# Substitutions in a nanobody against a Fusarium CFEM domain protein

The starting design was a 116-residue nanobody (VHH), modelled against a helix and neighboring strands of an extracellular membrane protein containing a CFEM domain, from the Fusarium oxysporum species complex. All structures and changes in binding described here were computed, and none was measured.

Target sequence: MQFLSLLVLLAPVASSCGDNTYRCKNPDKSTAEEQAVTTKICSSLGNGYCYCNHRAEWFCDTFGEDINKFKRSCEDQGENWYWVDC

Starting design: EVQLVESGGGQVETGGSLRLSCQASGSISSIIFMAWFRQRPGKEREFVATIDADTGVTTYGSSVKGRFTISRDNAKSTVYLQMNSLKPEDTAVYYCYALDTTGESWGQGTQVTVSS

Folding the sequences together gives this model.
């Protein structure tokens, strides 16, 4: 997929994550705990990973039905769990 | 607790191919996925490819998709990066990476130089 639809005169940091890439987050948990939840859900869906440069964190690359499944699975982890995109 | 050793770097002409290897040792059963990063001269380290340790599902950075292939040999605990159709802008130090349940591990890097 080419992302040349935007006219870019600045040289931003190149992102390796495309659309529909998500990570589970919880402000009460460590980054390592968030990563463990994100990777568990991502692997269970059979999806792959991408590195979000501007967040310096790994994200789950989701498609189709897995988009909403990932998001719901983050929220279902309990209180204060949510998701962010890259 | 996971050790990563890269090999296979070197010099090659534009349009050529190289295969990098990364052998993992230590607590390798806890690895969730492995990846390759690279750092081009004067640039930040960038993601190249990943492979999931259980499913084998792969992802690629947009600049290498269609030219590079990540694969693994579970019996040897080794991950490969097949680099085809190399360009001068692929010149970089390539790093192997692993994420496990306790954190991340990096190799020491291997230089790839693509001459015009």
């Amino acid at each position: 997929m080419q992302f040349l639809s935007l006219l870019v005169l600045l040289a931003p940091v190149a992102s390796s994550c495309g659309d529909n890439t998500y990570r589970c987050k919880n402000p009460d948990k460590s980054t390592a705990e968030e990563q463990a939840v994100t990777t568990k859900i991502c692997s269970s869906l059979g999806n792959g990973y991408c590195y979000c440069n501007h967040r310096a964190e790994w994200f789950c690359d989701t498609f189709g039905e897995d988009i909403n499944k990932f998001k719901r699975s983050c929220e279902d982890q309990g209180e204060n769990w949510y998701w962010v995109d890259c | 607790e996971v050790q990563l050793v890269e090999s296979g770097g070197g010099q090659v002409e534009t349009g050529g191919s190289l295969r990098l290897s990364c052998q993992a040792s230590g607590s390798i059963s806890s690895i969730i996925f492995m990846a390759w990063f690279r750092q081009r001269p004067g640039k930040e380290r960038e993601f190249v490819a990943t492979i999931d340790a259980d499913t084998g599902v792969t992802t690629y950075g947009s600049s290498v998709k269609g030219r590079f292939t990540i694969s693994r040999d579970n019996a040897k605990s080794t991950v490969y990066l097949q680099m085809n159709s190399l360009k001068p802008e692929d010149t970089a130090v390539y790093y192997c990476y692993a994420l496990d349940t306790t954190g991340e591990s990096w190799g020491q890097g291997t230089q790839v130089t693509v001459s015009s």

Residues are numbered sequentially along each chain, without an antibody numbering scheme.

The nanobody gathered around the target's strand residue W58, touching it with F33 and A35 of CDR1, framework residues F37 and F47, T50 of CDR2 and Y97 of CDR3. Y97 also hydrogen-bonded to it. On the other contacted strand, the target's Y49 met binder F33 and took backbone hydrogen bonds from T50 and T59, while the target's Y51 met the two framework phenylalanines. Along the target helix, binder L99 rested on Q35, I32 rested on T39, and D52 hydrogen-bonded to S43.

Each variant was built on and compared with the working design, meaning the best one up to that point.

## D54N

D54N, in CDR2, was computed to be favorable and entered the working design. Neither aspartate nor asparagine held a steady contact with the target, so the contacts did not explain the gain. The substitution removed a negative charge with little change in size, which may have suited the loop or its surroundings.

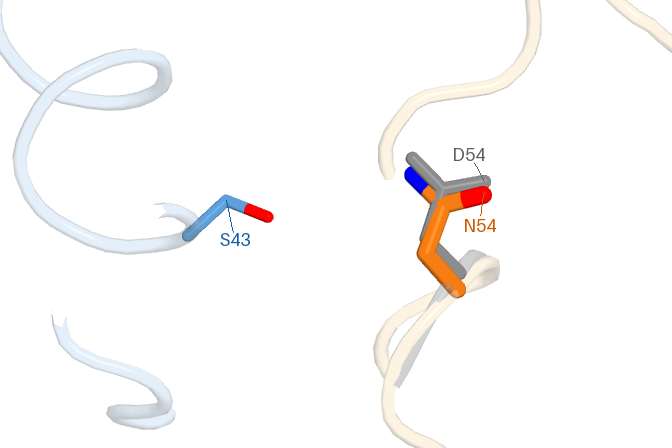
D54N is shown near target S43, with the old side chain in gray, the new one in orange and target residues in blue. In every panel, a dashed line is a polar contact in that particular model; the discussion ignores those that don't recur across predictions.

## I32L+F33L+G56D

The combination I32L+F33L+G56D was also computed to be favorable, and all three substitutions were carried forward. In CDR1, I32 had touched only the target's T39, whereas L32 extended along the helix to A36 and K40. Leucine branches farther from the backbone, which may have given it that reach. L33 kept the phenylalanine's contacts with target Y49 and W58, and position 56 in CDR2 had no steady contact before or after.

Elsewhere, binder D52 gained packing on S43, T50 lost its hydrogen bond to the Y49 backbone, and F47 and T59 parted from target C50 and G48, respectively. This variant alone could not apportion the benefit.

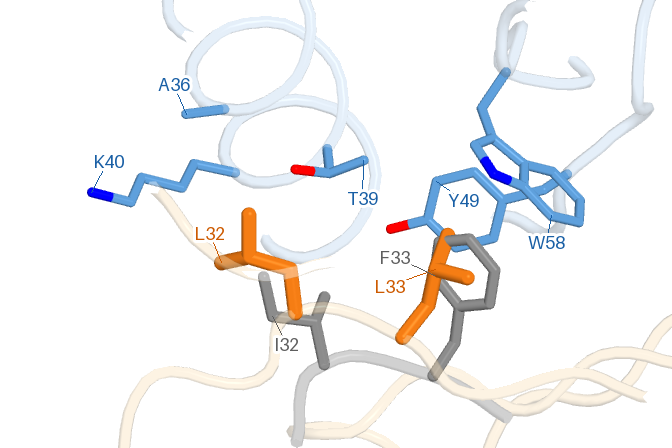
F33L and I32L are shown with target A36, T39, K40, Y49 and W58.

## L32I+D100K+E104Q

For L32I+D100K+E104Q, the computed effect was strongly unfavorable, and the working design stood. Isoleucine at 32 again reached only the target's T39, giving up A36 and K40. Binder D52 lost its packing on S43, along with the hydrogen bond and packing it had by then formed with Y49. The CDR3 positions 100 and 104 had no steady target contact in either form, but their substitutions made the binder more positive. Reduced helix coverage, altered charge or both could have been responsible.

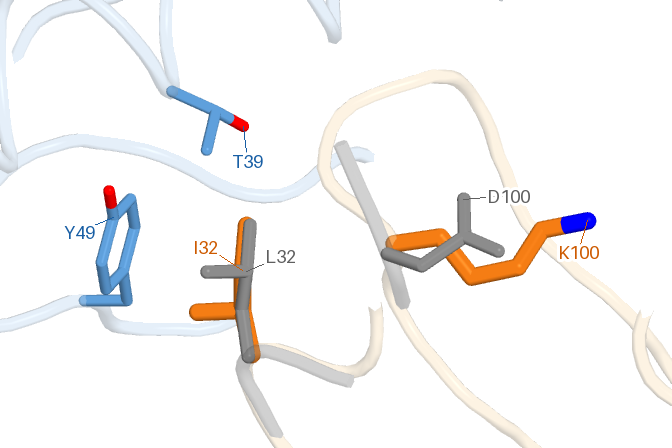
L32I and D100K are shown with target T39 and Y49, with the old binder laid onto the new pose.

## L33F

Restoring phenylalanine alone, L33F, was computed to be very unfavorable, so leucine stayed. Both side chains lay against the target's Y49 and W58, and the differences appeared around them. Binder L32 lost A36 and K40 and D52 lost its packing on S43, while V57 and T59 picked up the target loop residues N47 and G48. The larger, rigid ring probably kept its neighbors from settling against the helix.

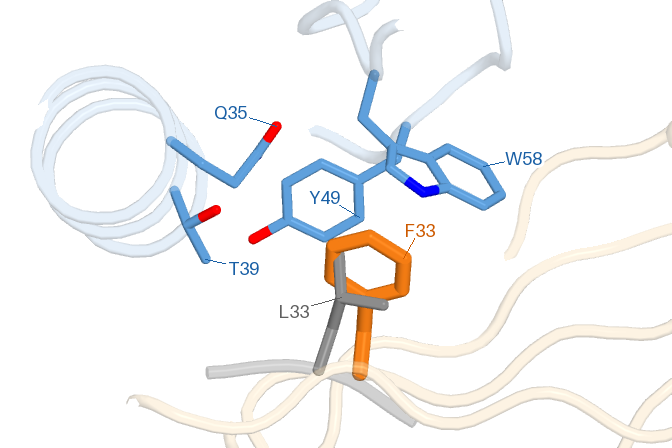
L33F is shown with target Q35, T39, Y49 and W58.

## T50V

T50V in CDR2 gave a favorable computed change and joined the working design. Threonine had packed against target Y49 and W58. Valine touched only W58, and binder L33 gained a contact with T39. The two side chains are nearly the same shape, with a methyl in place of a hydroxyl. Since the threonine's hydrogen bond to Y49 was already gone, a fully nonpolar group plausibly made a better neighbor for the tryptophan ring.

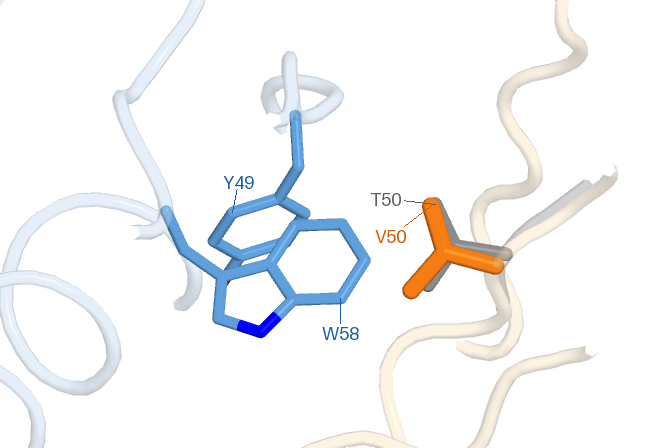
T50V is shown with target Y49 and W58.

## V50Y

V50Y was computed to be highly unfavorable and was not kept. Tyrosine still touched the target's W58 and added a hydrogen bond to the Y49 backbone, but the pose shifted. Binder L32 traded A36 for Y49, L33 left T39, and D52 lost its hydrogen bond to S43. The site apparently had too little room for a ring, and the new bond did not make up for the disturbance along the helix.

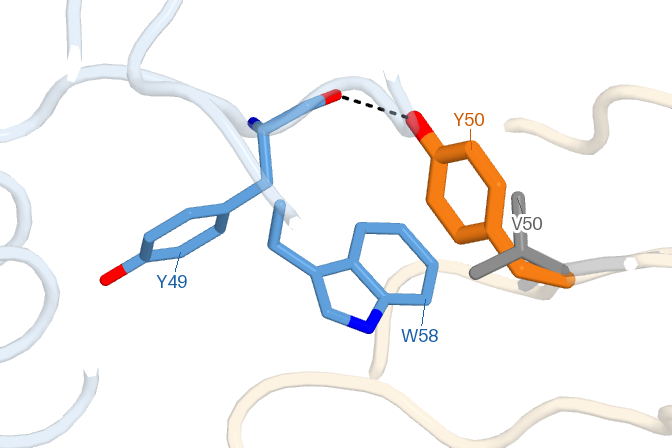
V50Y is shown with target Y49 and W58, with the old binder laid onto the new pose.

## N54M+V57N+Y97R

Together, N54M+V57N+Y97R had a strongly unfavorable computed effect and were discarded. Both CDR2 positions gained contact: M54 packed on the target's S43, which asparagine had only grazed, and N57 hydrogen-bonded to the backbone of G46 in a loop that valine had merely brushed. In CDR3, however, R97 lost the tyrosine's hydrogen bond and packing with W58, keeping only a faint touch on it and on Y51. That loss was the likeliest cause, although the variant did not isolate it.

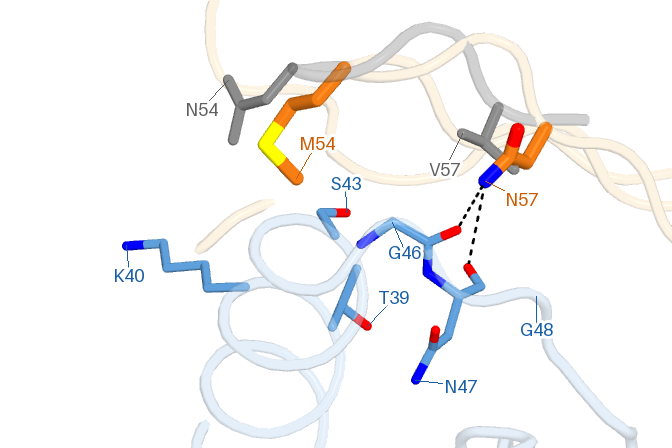
V57N and N54M are shown with target T39, K40, S43, G46, N47 and G48.

## V50T+D52A+A53V

The CDR2 set V50T+D52A+A53V was computed to be markedly unfavorable, leaving the working design as it was. T50 still met the target's W58, and position 53 remained without a steady partner. A52 lost all of the aspartate's hydrogen bonding and packing with target S43 and Y49. The pose moved, with binder L32 going from A36 to Y49, L33 leaving T39 and F47 leaving W58. Removing a polar anchor while reversing the favorable valine substitution may have compounded the damage.

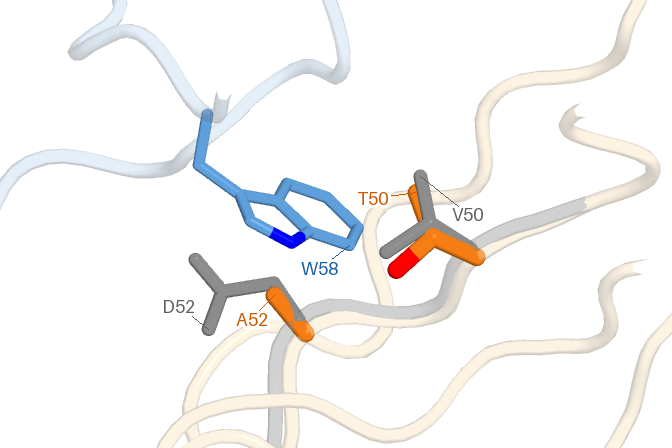
D52A and V50T are shown with target W58, with the old binder laid onto the new pose.

## T55R+T59S+T101S

T55R+T59S+T101S came out strongly unfavorable in the computation and was dropped. In CDR2, T55 had packed on the target's S43, while arginine only skimmed S43 and G46. S59 preserved the hydrogen bond to the Y49 backbone but, lacking threonine's methyl group, no longer packed on that residue. Position 101 in CDR3 stayed marginal, near target A32, and binder L33 lost T39. The cost may have come from several small packing losses together.

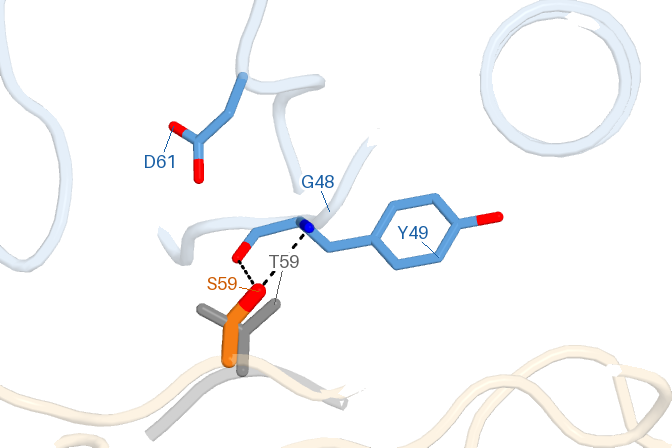
T59S is shown with target G48, Y49 and D61.

## L99W

The CDR3 substitution L99W was computed to be unfavorable, and leucine was retained. Tryptophan kept the contact with the target's Q35 and reached A32 as well, but binder L32 lost A36 on the same helix. The bulky ring may have gained its extra contact at the expense of CDR1's fit.

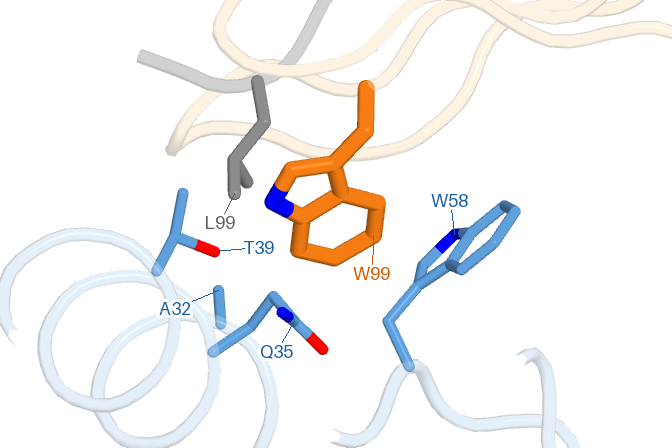
L99W is shown with target A32, Q35, T39 and W58.

## L33Y+D52E+Y97M

With L33Y+D52E+Y97M, the computed change was heavily unfavorable, and none of the three was adopted. The model could not place the binder reliably, so no new contacts could be read. The variant put a ring where leucine had fitted among target T39, Y49 and W58, lengthened the acid that bonded to S43 and Y49, and removed the tyrosine that bonded to W58. Any of these could have unsettled the interface.

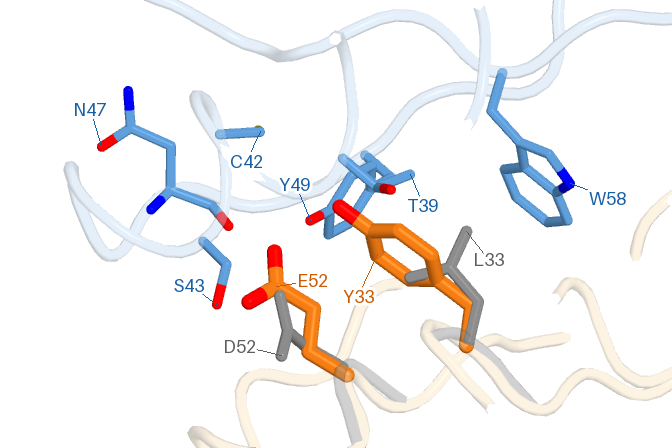
L33Y and D52E are shown with target T39, C42, S43, N47, Y49 and W58, with the variant laid onto the earlier design's pose.

## Y97W

On its own, Y97W was computed to be strongly unfavorable, so tyrosine remained. The new tryptophan packed against the target's W58 but made no hydrogen bond to it. Aromatic contact alone therefore seemed insufficient here. Tyrosine probably offered both a ring of suitable size and a well-placed hydroxyl.

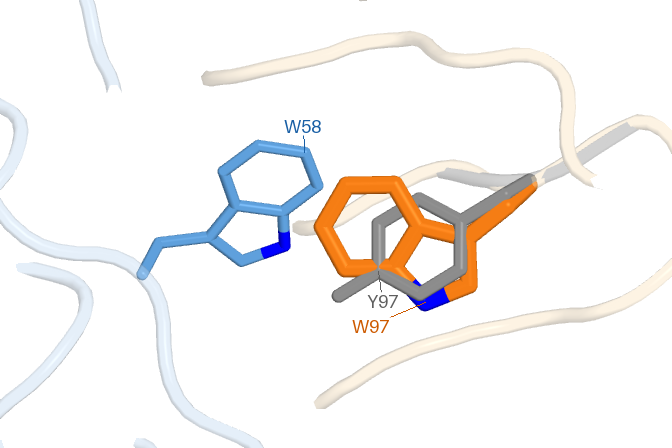
Y97W is shown with target W58, with the old binder laid onto the new pose.

## D52A

The single substitution D52A carried a large unfavorable computed effect and was rejected. Alanine retained some packing on the target's Y49 but lost the hydrogen bonds to Y49 and S43 and the packing on S43. Binder L32 and L33 also lost A36 and T39, respectively. This suggested that the aspartate, by bridging the target's helix and strand, helped to hold CDR1 in position too.

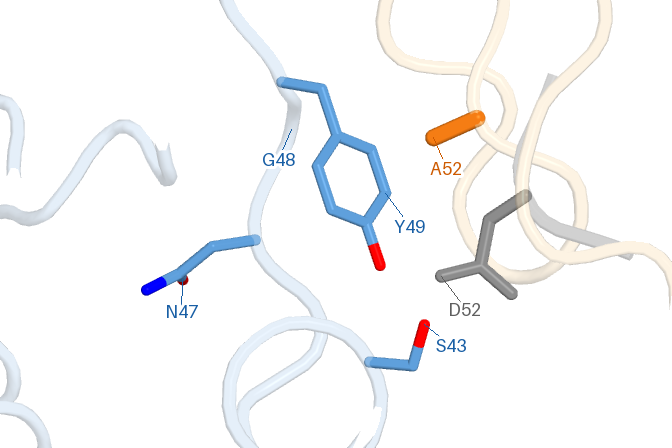
D52A is shown with target S43, N47, G48 and Y49.

## L33G+Y97F+T101I

L33G+Y97F+T101I was computed to be very unfavorable and was set aside. No dependable binding arrangement emerged. Glycine removed the side chain that had touched target T39, Y49 and W58, and phenylalanine lacked the hydroxyl that tyrosine could offer W58. These seemed likelier causes than the change at 101, where threonine had only brushed target A32 and A36, but the effects could not be separated.

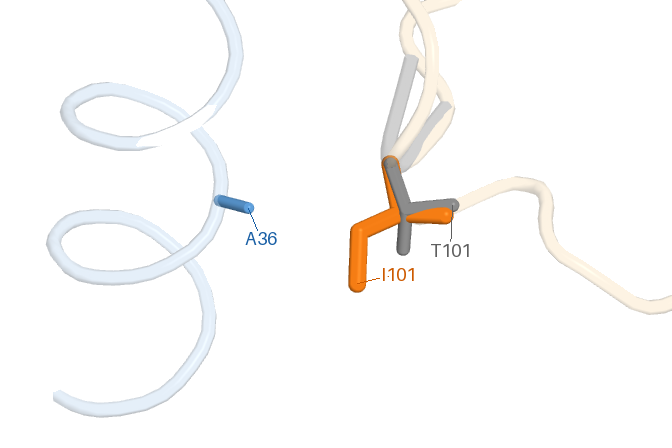
T101I is shown with target A36, with the variant laid onto the earlier design's pose.

## N54S+V57S+Y97D

The computation found N54S+V57S+Y97D strongly unfavorable, and the working design was unchanged. The two serines lost the faint contacts of N54 with the target's S43 and of V57 with its G46–G48 loop. D97 hydrogen-bonded to W58 but did not pack on it.

The binder also shifted. Its L99 gained target Y49 and W58 and its T59 reached A14, while L32, L33 and F47 lost A36, T39 and W58, respectively. Read beside Y97W, this hinted that position 97 needed packing and a hydrogen bond together, although the serines may have contributed.

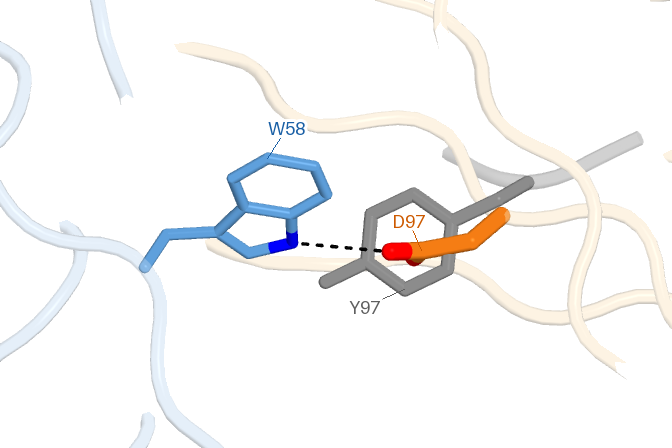
Y97D is shown with target W58.

## L33Q+V50N+D52N

Introducing three amides, L33Q+V50N+D52N, was computed to be highly unfavorable, and the variant went no further. Its position on the target was too uncertain to assign contacts. Polar groups replaced two nonpolar side chains that had lain against the target's W58, and the partner of S43 and Y49 lost its charge. Burying amides against an aromatic surface was plausibly costly, though no substitution could be singled out.

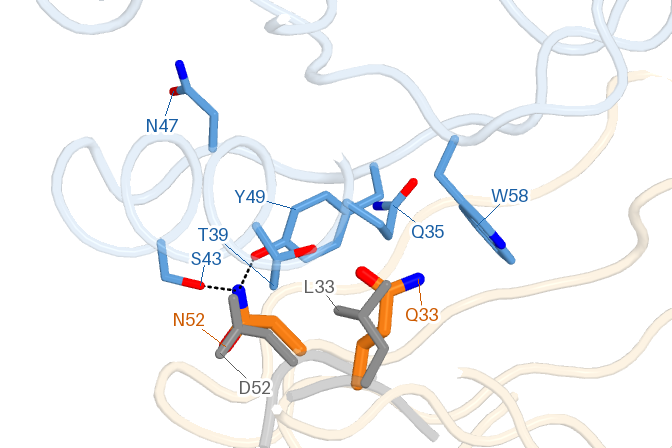
L33Q and D52N are shown with target Q35, T39, S43, N47, Y49 and W58.

## T59Y

T59Y produced a strongly unfavorable computed change and was not carried forward. Tyrosine packed on target Y49 and C50 but gave up threonine's hydrogen bond to the Y49 backbone. A short side chain can put its hydroxyl right at the edge of a strand, whereas tyrosine's probably lay too far out. The added packing did not compensate.

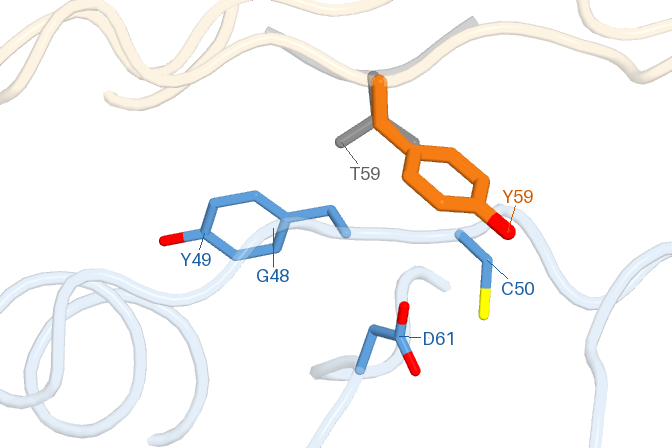
T59Y is shown with target G48, Y49, C50 and D61.

## T59N

T59N was computed to be unfavorable, though less so than T59Y, and threonine was kept. Asparagine preserved the hydrogen bond to the target's Y49 backbone and added one to D61, but lost the packing on Y49, as serine had. Of the residues tried here, only threonine both bonded and packed, which may explain the preference for it.

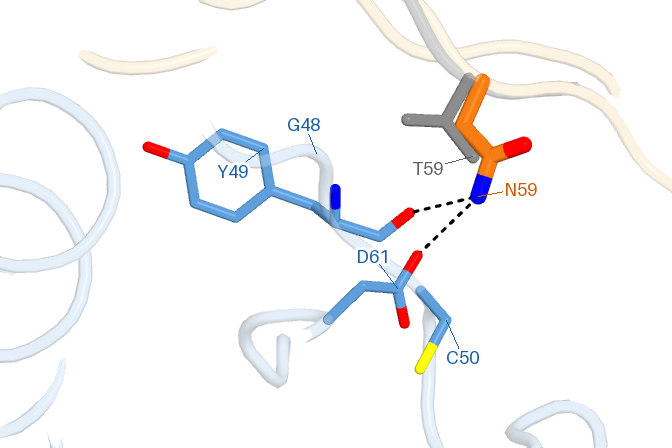
T59N is shown with target G48, Y49, C50 and D61.

## The resulting design

The best design overall was the one reached with T50V, carrying I32L+F33L+T50V+D54N+G56D. Relative to the start it was computed to be strongly favorable, and its interface was predicted with confidence.

Final design: EVQLVESGGGQVETGGSLRLSCQASGSISSILLMAWFRQRPGKEREFVAVIDANTDVTTYGSSVKGRFTISRDNAKSTVYLQMNSLKPEDTAVYYCYALDTTGESWGQGTQVTVSS

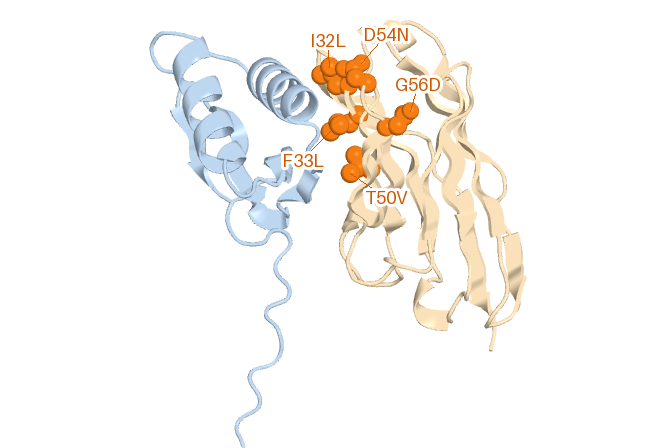
The whole final complex is shown with the target in pale blue, the binder in pale orange and the side chains that differ from the start as orange spheres.

## What the target wants from a binder

The predictions favored a close, largely nonpolar fit around the target's W58, made by binder L33, A35, F37, F47, V50 and Y97. Leucine was preferred to phenylalanine at 33, and valine to threonine or tyrosine at 50. Tyrosine at 97 supplied both packing and a hydrogen bond. A35 and the two framework phenylalanines, which also covered target Y51, were never varied.

Around that core, the models favored short polar side chains that also packed: binder D52 between target S43 and Y49, and T59 against Y49 and its backbone. The target helix was met by binder L32 at A36, L99 at Q35 and T55 at S43, though positions 32 and 55 were only changed in combinations. Asparagine was preferred to aspartate at 54, for reasons the contacts did not reveal.

The predictions argued against aromatic rings at binder positions 33, 50 and 59, tryptophan at 97 or 99, and removal of the aspartate side chain at 52. An extra contact was generally a poor trade when it cost an existing hydrogen bond or loosened CDR1 from the target helix.